User: What chemical problem does this site pose for a binder?

Advisor: The target, a TfoX C-terminal domain-containing protein from unclassified Bacteroidota, presents helices and an adjoining loop that mix hydrophobic side chains with acidic, basic and neutral polar ones. A binder has to cover the greasy parts without stranding the polar groups. All structures and binding outcomes here are computed, not measured.

User: The target sequence is: MGKLLHLPNIGQELEKKLLAAGIDSPERLREKGSRNAFVKIKTIDSSANFDMLLSLEGAVQGLLSDELEIQTTSELKEFMEIFNQ

The starting nanobody is: EVQLVESGGGLVQPGGSLRLSCAASGRTSGILAMGWYRQAPGKGRELVAGIIPDYDITGYADSVKGRFTISRDNAKNTLYLQMNSLRPEDTAVYYCAFKIARYIGGRRYLLNYWGQGTLVTVSS

Backbone model:
């Protein structure tokens, strides 16, 4: 039983990506935070996108991704600009 | 305007080490990300290692984890790549890149600066 699957927004596909990126527990994910976890996944999966970042932040906060504060989603949107071409 | 100049490349035997440097000059405020990329013959350019300084995040390609270390000096004008346990497959031209934010007329723009590259050859 995958402990990561107990977190909101974390389905089997995202769990696989977290495990592949070396993030194997909710405690590890909270310690790294959504931005760091996203970067780890992005370096091995170029398709990682903003929806994934929102899912990770929700998982860290214990919220569904659509429950995140507008300020949080705005800051994460700005963070995503680092990865634009 | 920002100018990036790489140095430290060369010919090295498998198992050897090299340290690459990237000297940045010009208007270096506003750095969002700094990184090393490489391009081997016949392949696309790939990210090797990067730093996102505002969040203290580093990232490494799986192929170099545990062998390469990205770092920068206290003045943030020089980016380094320490390459240990080098392998023939690390042979490539290595590029330094900075992503910098600028504000023009109240609007935020992201600018990418690249060096000219330094060749690393790992061969016996």
């Amino acid at each position: 039983m995958g402990k990561l699957l107990h977190l909101p927004n974390i389905g089997q596909e995202l769990e696989k990506k977290l495990l592949a990126a070396g993030i194997d527990s909710p405690e590890r994910l909270r310690e790294k935070g959504s931005r760091n976890a996203f970067v780890k996944i992005k370096t091995i999966d170029s398709s990682a996108n903003f929806d994934m970042l929102l899912s990770l932040e929700g998982a860290v906060q214990g919220l569904l991704s659509d429950e995140l504060e507008i300020q949080t989603t705005s800051e994460l949107k700005e963070f995503m600009e680092i990865f634009n071409q | 305007e920002v100018q990036l100049v790489e140095s430290g490349g060369g010919l090295v035997q498998p198992g050897g080490s090299l340290r690459l440097s990237c000297a940045a000059s010009g208007r270096t405020s506003g750095i969002l990300a700094m990184g090393w990329y490489r391009q081997a013959p016949g392949k696309g350019r790939e990210l090797v290692a990067g730093i996102i300084p505002d969040y203290d995040i580093t990232g490494y390609a799986d192929s170099v984890k545990g062998r390469f270390t990205i770092s920068r000096d206290n003045a943030k004008n020089t980016l380094y790549l320490q390459m240990n346990s080098l392998r023939p497959e690390d042979t490539a031209v290595y590029y330094c890149a900075f992503k910098i934010a600028r504000y023009i007329g109240g609007r935020r723009y992201l600018l990418n600066y690249w060096g000219q590259g330094t060749l690393v050859t790992v061969s016996s």

Numbering sequentially along each chain, what does I57Y in the binder's CDR2 do?

Advisor: Predicted affinity decreases. Ile57 lies against the target's Arg35, Asn36 and Val39, whereas tyrosine meets Val39, Lys42, Thr43 and Phe83. The binder shifts, gaining some contacts but losing the hydrogen bond from its Thr58 backbone to target Lys40. The ring seems too big for the original fit, and the starting design remains the reference.

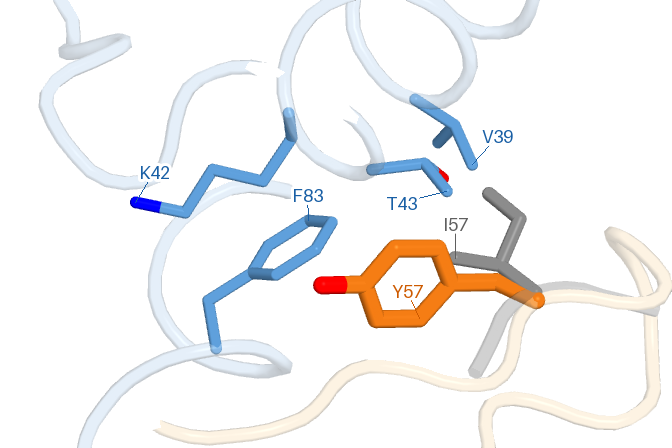
I57Y overlaid in the new pose, with the old side chain gray, the new one orange, and target Val39, Lys42, Thr43 and Phe83 blue. Here and below, any dashes link polar atoms that lie close in one sampled model; the text counts only contacts that most of the models share.

User: What about G59S, also in CDR2?

Advisor: It is predicted to strengthen binding. Glycine makes no steady contact, while serine rests against target Thr43 and hydrogen-bonds to it. Binder Ile52 also reaches target Val39. A small hydroxyl-bearing side chain plausibly supplies a partner that Thr43 lacked. This variant becomes the reference.

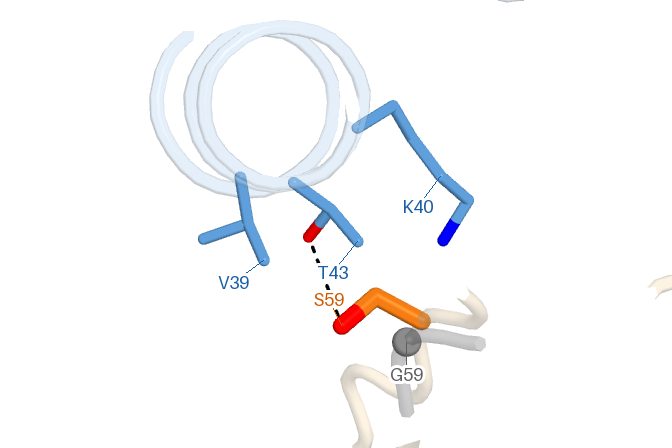
G59S with target Val39, Lys40 and Thr43.

User: And L110I in CDR3?

Advisor: The change is predicted to be harmless, but no help. Either isomer leans on target Glu81, so branching seems to matter little here. Binder Ile52 loses touch with target Val39 at no evident cost. The reference keeps Leu110.

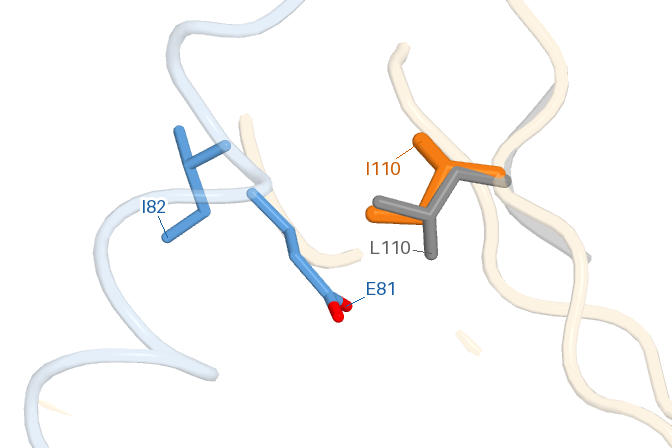
L110I with target Glu81 and Ile82.

User: How does I57V fare?

Advisor: Predicted affinity decreases sharply. One carbon shorter, valine keeps target Val39 but gives up Arg35 and Asn36. The binder moves, and its Thr58 and Ser59 lose their hydrogen bonds to target Lys40 and Thr43. Isoleucine's full length may hold the loop in register.

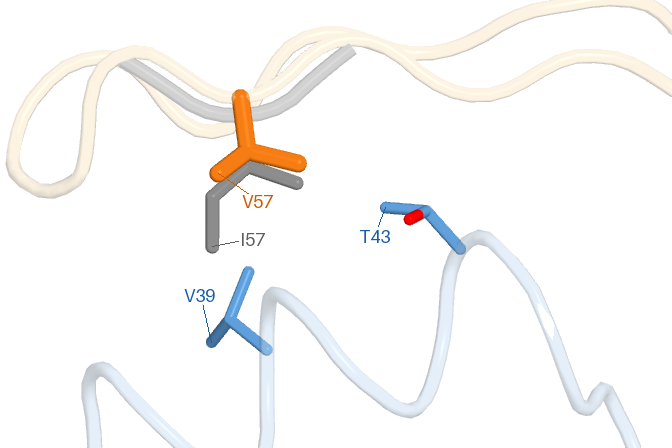
I57V overlaid in the new pose, with target Val39 and Thr43.

User: What happens with T58P in CDR2?

Advisor: It is far inferior by the score. Thr58 hydrogen-bonds to target Lys40 through its backbone, and with proline no reliable binding arrangement emerges. Proline restricts backbone angles and lacks an amide hydrogen, so it may distort this stretch of the loop.

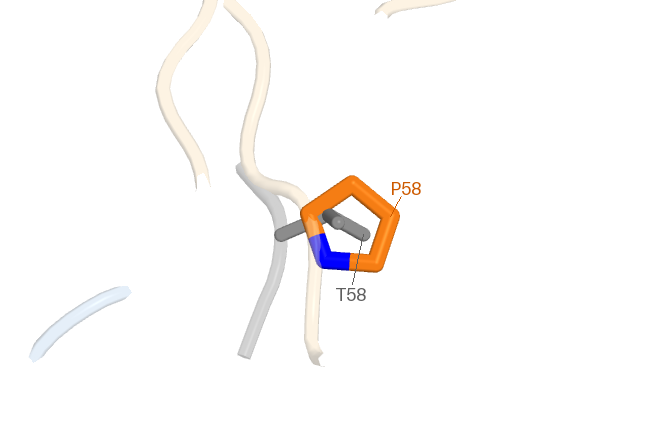
T58P laid onto the earlier pose, with no target residue near enough to draw.

User: What does K99E do in CDR3?

Advisor: It is predicted to weaken binding greatly. Lys99 lies along target Ile82 and hydrogen-bonds to the backbone of Asn84. The glutamate variant cannot be placed with confidence. A carboxylate cannot donate that bond, and nearby target Glu81 may repel it.

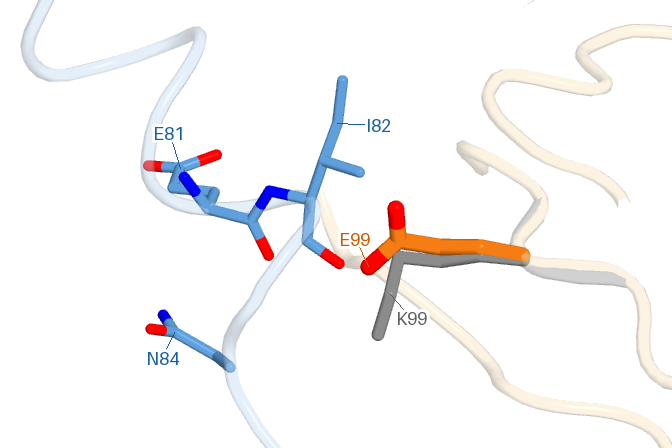
K99E laid onto the earlier pose, with target Glu81, Ile82 and Asn84.

User: And I52A in CDR2?

Advisor: Predicted affinity falls steeply. In the reference, Ile52 nestles among the target's Val39, Phe79 and Ile82. Alanine yields no dependable pose, probably because a methyl group leaves this hydrophobic patch largely uncovered.

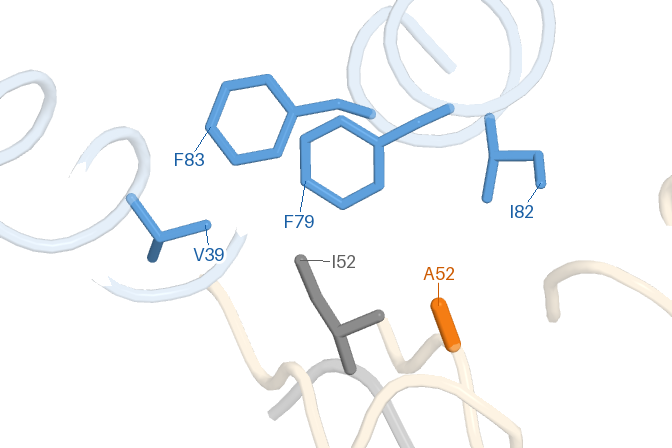
I52A with target Val39, Phe79, Ile82 and Phe83.

User: What about I52W?

Advisor: This is predicted to be very harmful, and the binder's placement becomes uncertain. Tryptophan is hydrophobic, but its broad, rigid rings may not fit where isoleucine meets target Phe79 and Ile82.

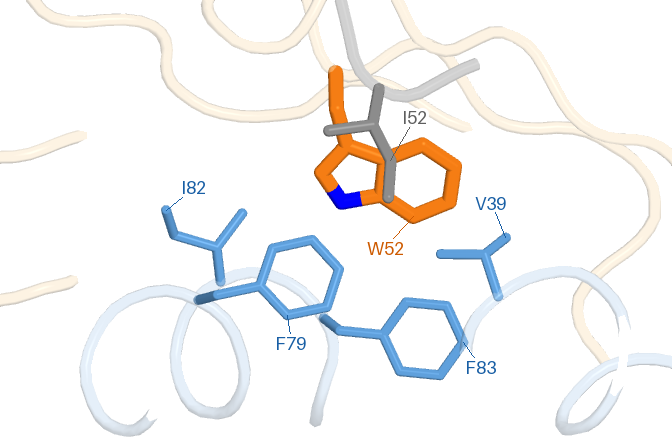
I52W with target Val39, Phe79, Ile82 and Phe83.

User: And I52R?

Advisor: By the score it is far inferior, with no trustworthy pose. Arginine would bring a charge to the nonpolar surface that isoleucine covers, where shedding water is likely to be costly.

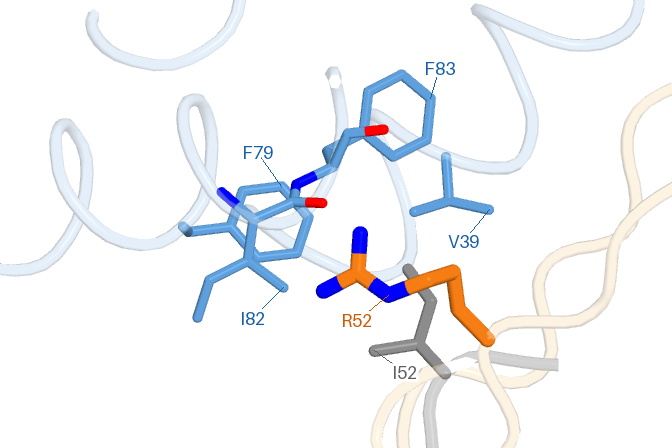
I52R with target Val39, Phe79, Ile82 and Phe83.

User: What does S59T do?

Advisor: Predicted affinity increases. Threonine keeps serine's hydrogen bond to target Thr43 and now touches Val39, which binder Ile52 lets go. The added methyl probably lets one residue serve a polar and a nonpolar neighbor together. This variant is the new reference.

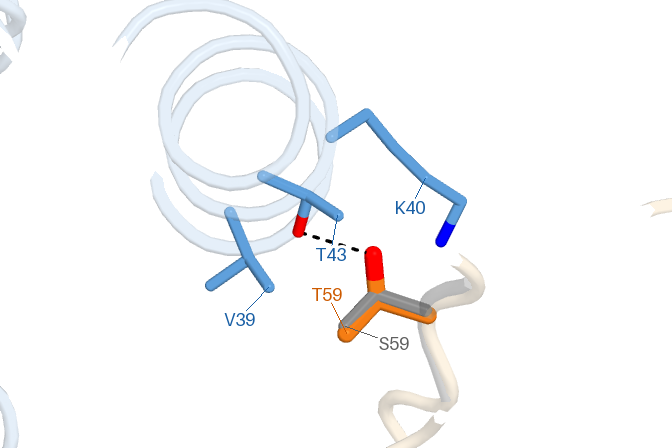
S59T with target Val39, Lys40 and Thr43.

User: How does I52Y compare with that reference?

Advisor: It is predicted to weaken binding severely. Isoleucine's contacts with target Phe79 and Ile82 disappear, and tyrosine lies against Phe83 instead. Taken with alanine, tryptophan and arginine, this suggests that the spot suits a medium-sized aliphatic side chain.

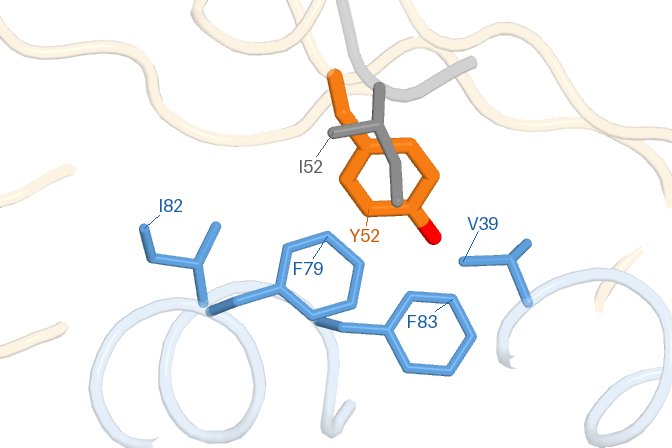
I52Y with target Val39, Phe79, Ile82 and Phe83.

User: What about I57Y with Thr59 present?

Advisor: Predicted affinity decreases by a wide margin. Tyrosine again trades target Arg35 and Asn36 for Lys42, Thr43 and Phe83, and the binder shifts. Its Thr58 loses the bond to target Lys40, its Ile52 leaves Phe79, and its Thr59 leaves Val39. The contacts gained apparently cannot repay those losses.

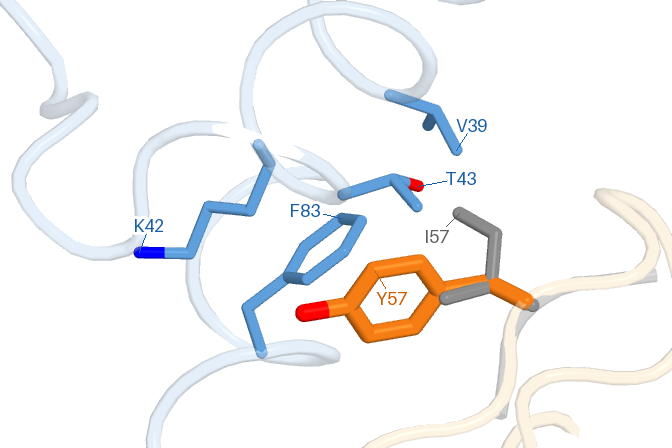
I57Y overlaid in the new pose, with target Val39, Lys42, Thr43 and Phe83.

User: And I57H?

Advisor: It is predicted to be strongly harmful, and no convincing pose is found. A flat, polar ring presumably cannot reproduce isoleucine's fit against target Arg35, Asn36 and Val39. Since valine and tyrosine also fall short, shape seems to matter as well as hydrophobicity.

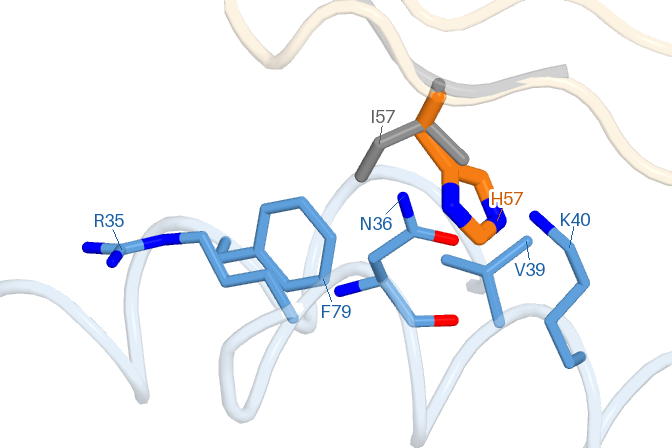
I57H laid onto the earlier pose, with target Arg35, Asn36, Val39, Lys40 and Phe79.

User: What does L32F do in CDR1?

Advisor: The variant is far inferior by the score. Leucine only grazes target Ile82, while phenylalanine makes fuller contact with it. That looks favorable, so the contacts do not explain the result.

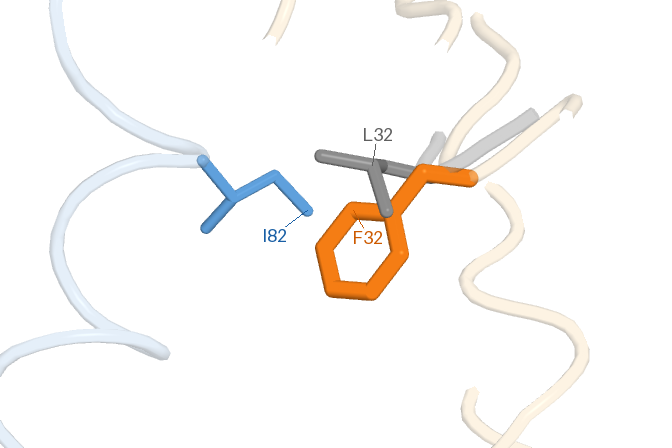
L32F with target Ile82.

User: How about K99I?

Advisor: It is predicted to weaken binding. Isoleucine cannot make lysine's hydrogen bond to the target's Asn84 backbone, and it only brushes Ile82. Lysine's reach and its donor tip probably both contribute.

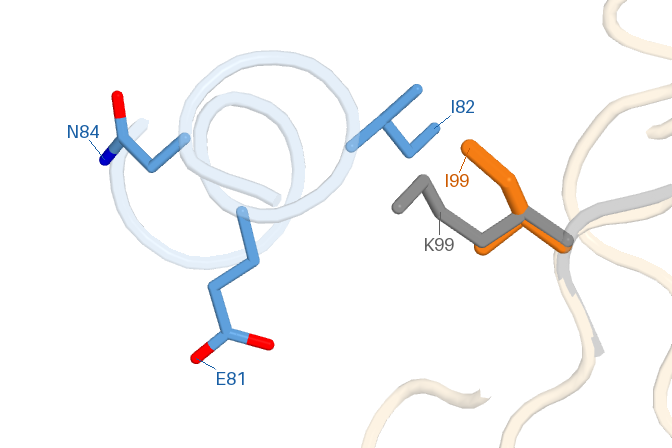
K99I with target Glu81, Ile82 and Asn84.

User: And K99R?

Advisor: Predicted affinity decreases. Arginine keeps lysine's contact with target Ile82 and the bond to the Asn84 backbone. Elsewhere, binder Ile52 gains target Val39 and Phe83, while binder Arg108 no longer lies snugly against Glu78. The bulkier tip may disturb the fit, though the contacts leave the cause unclear.

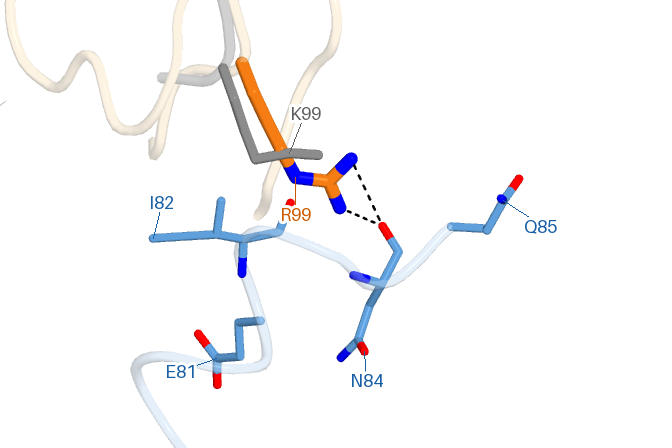
K99R with target Glu81, Ile82, Asn84 and Gln85.

User: What does R108L do in CDR3?

Advisor: It is predicted to be very harmful. Arg108 rests on target Glu78 and forms salt bridges with Glu78 and Glu81. With leucine the complex has no well-defined pose, likely because an uncharged side chain offers those carboxylates no partner.

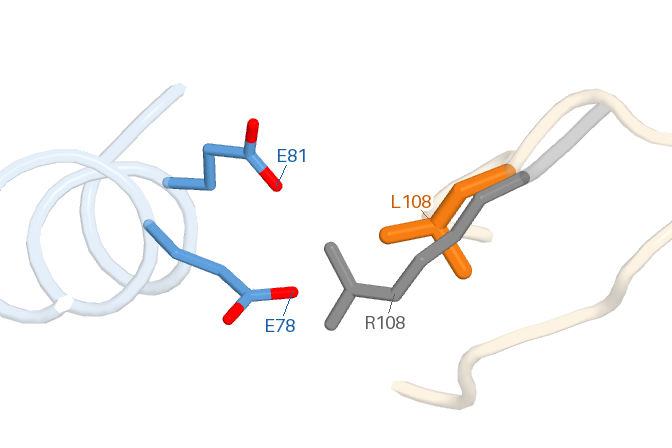
R108L laid onto the earlier pose, with target Glu78 and Glu81.

User: Which design is best overall?

Advisor: The one with Thr59, reached through G59S and then S59T. It differs from the start only there, is far superior to it by the score, and has a confidently predicted interface.

Its sequence is: EVQLVESGGGLVQPGGSLRLSCAASGRTSGILAMGWYRQAPGKGRELVAGIIPDYDITTYADSVKGRFTISRDNAKNTLYLQMNSLRPEDTAVYYCAFKIARYIGGRRYLLNYWGQGTLVTVSS

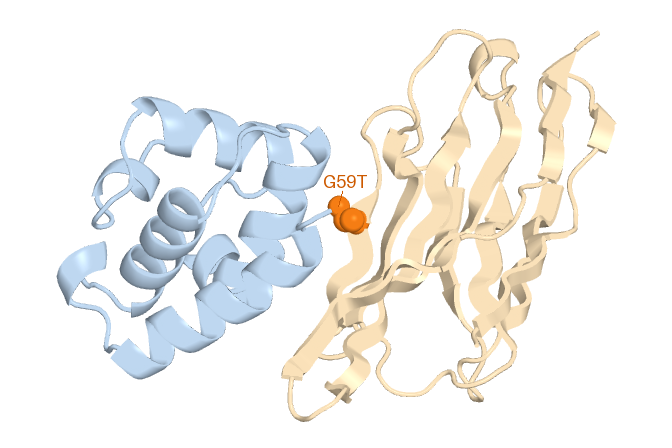
The final complex, with the target pale blue, the binder pale orange and the changed side chain, Thr59, as orange spheres.

User: So what does this target want from a binder?

Advisor: In CDR2, the predictions favor isoleucine at binder position 52, against target Phe79 and Ile82, and at 57, against Arg35, Asn36 and Val39. Position 58 should preserve the backbone bond to target Lys40. Position 59 does best with threonine, offering a hydroxyl to target Thr43 and a methyl to Val39. Binder Tyr55 also covers target Arg35 and Phe79, though no variant tests it.

In CDR3, they favor lysine at 99, reaching the target's Asn84 backbone, and arginine at 108, pairing with Glu78 and Glu81. Position 110 accepts leucine or isoleucine.

They argue against smaller or aromatic side chains at 52 and 57, arginine at 52, proline at 58 and phenylalanine at 32. They also disfavor removing the positive charge at 99 or 108, and even swapping Lys99 for arginine.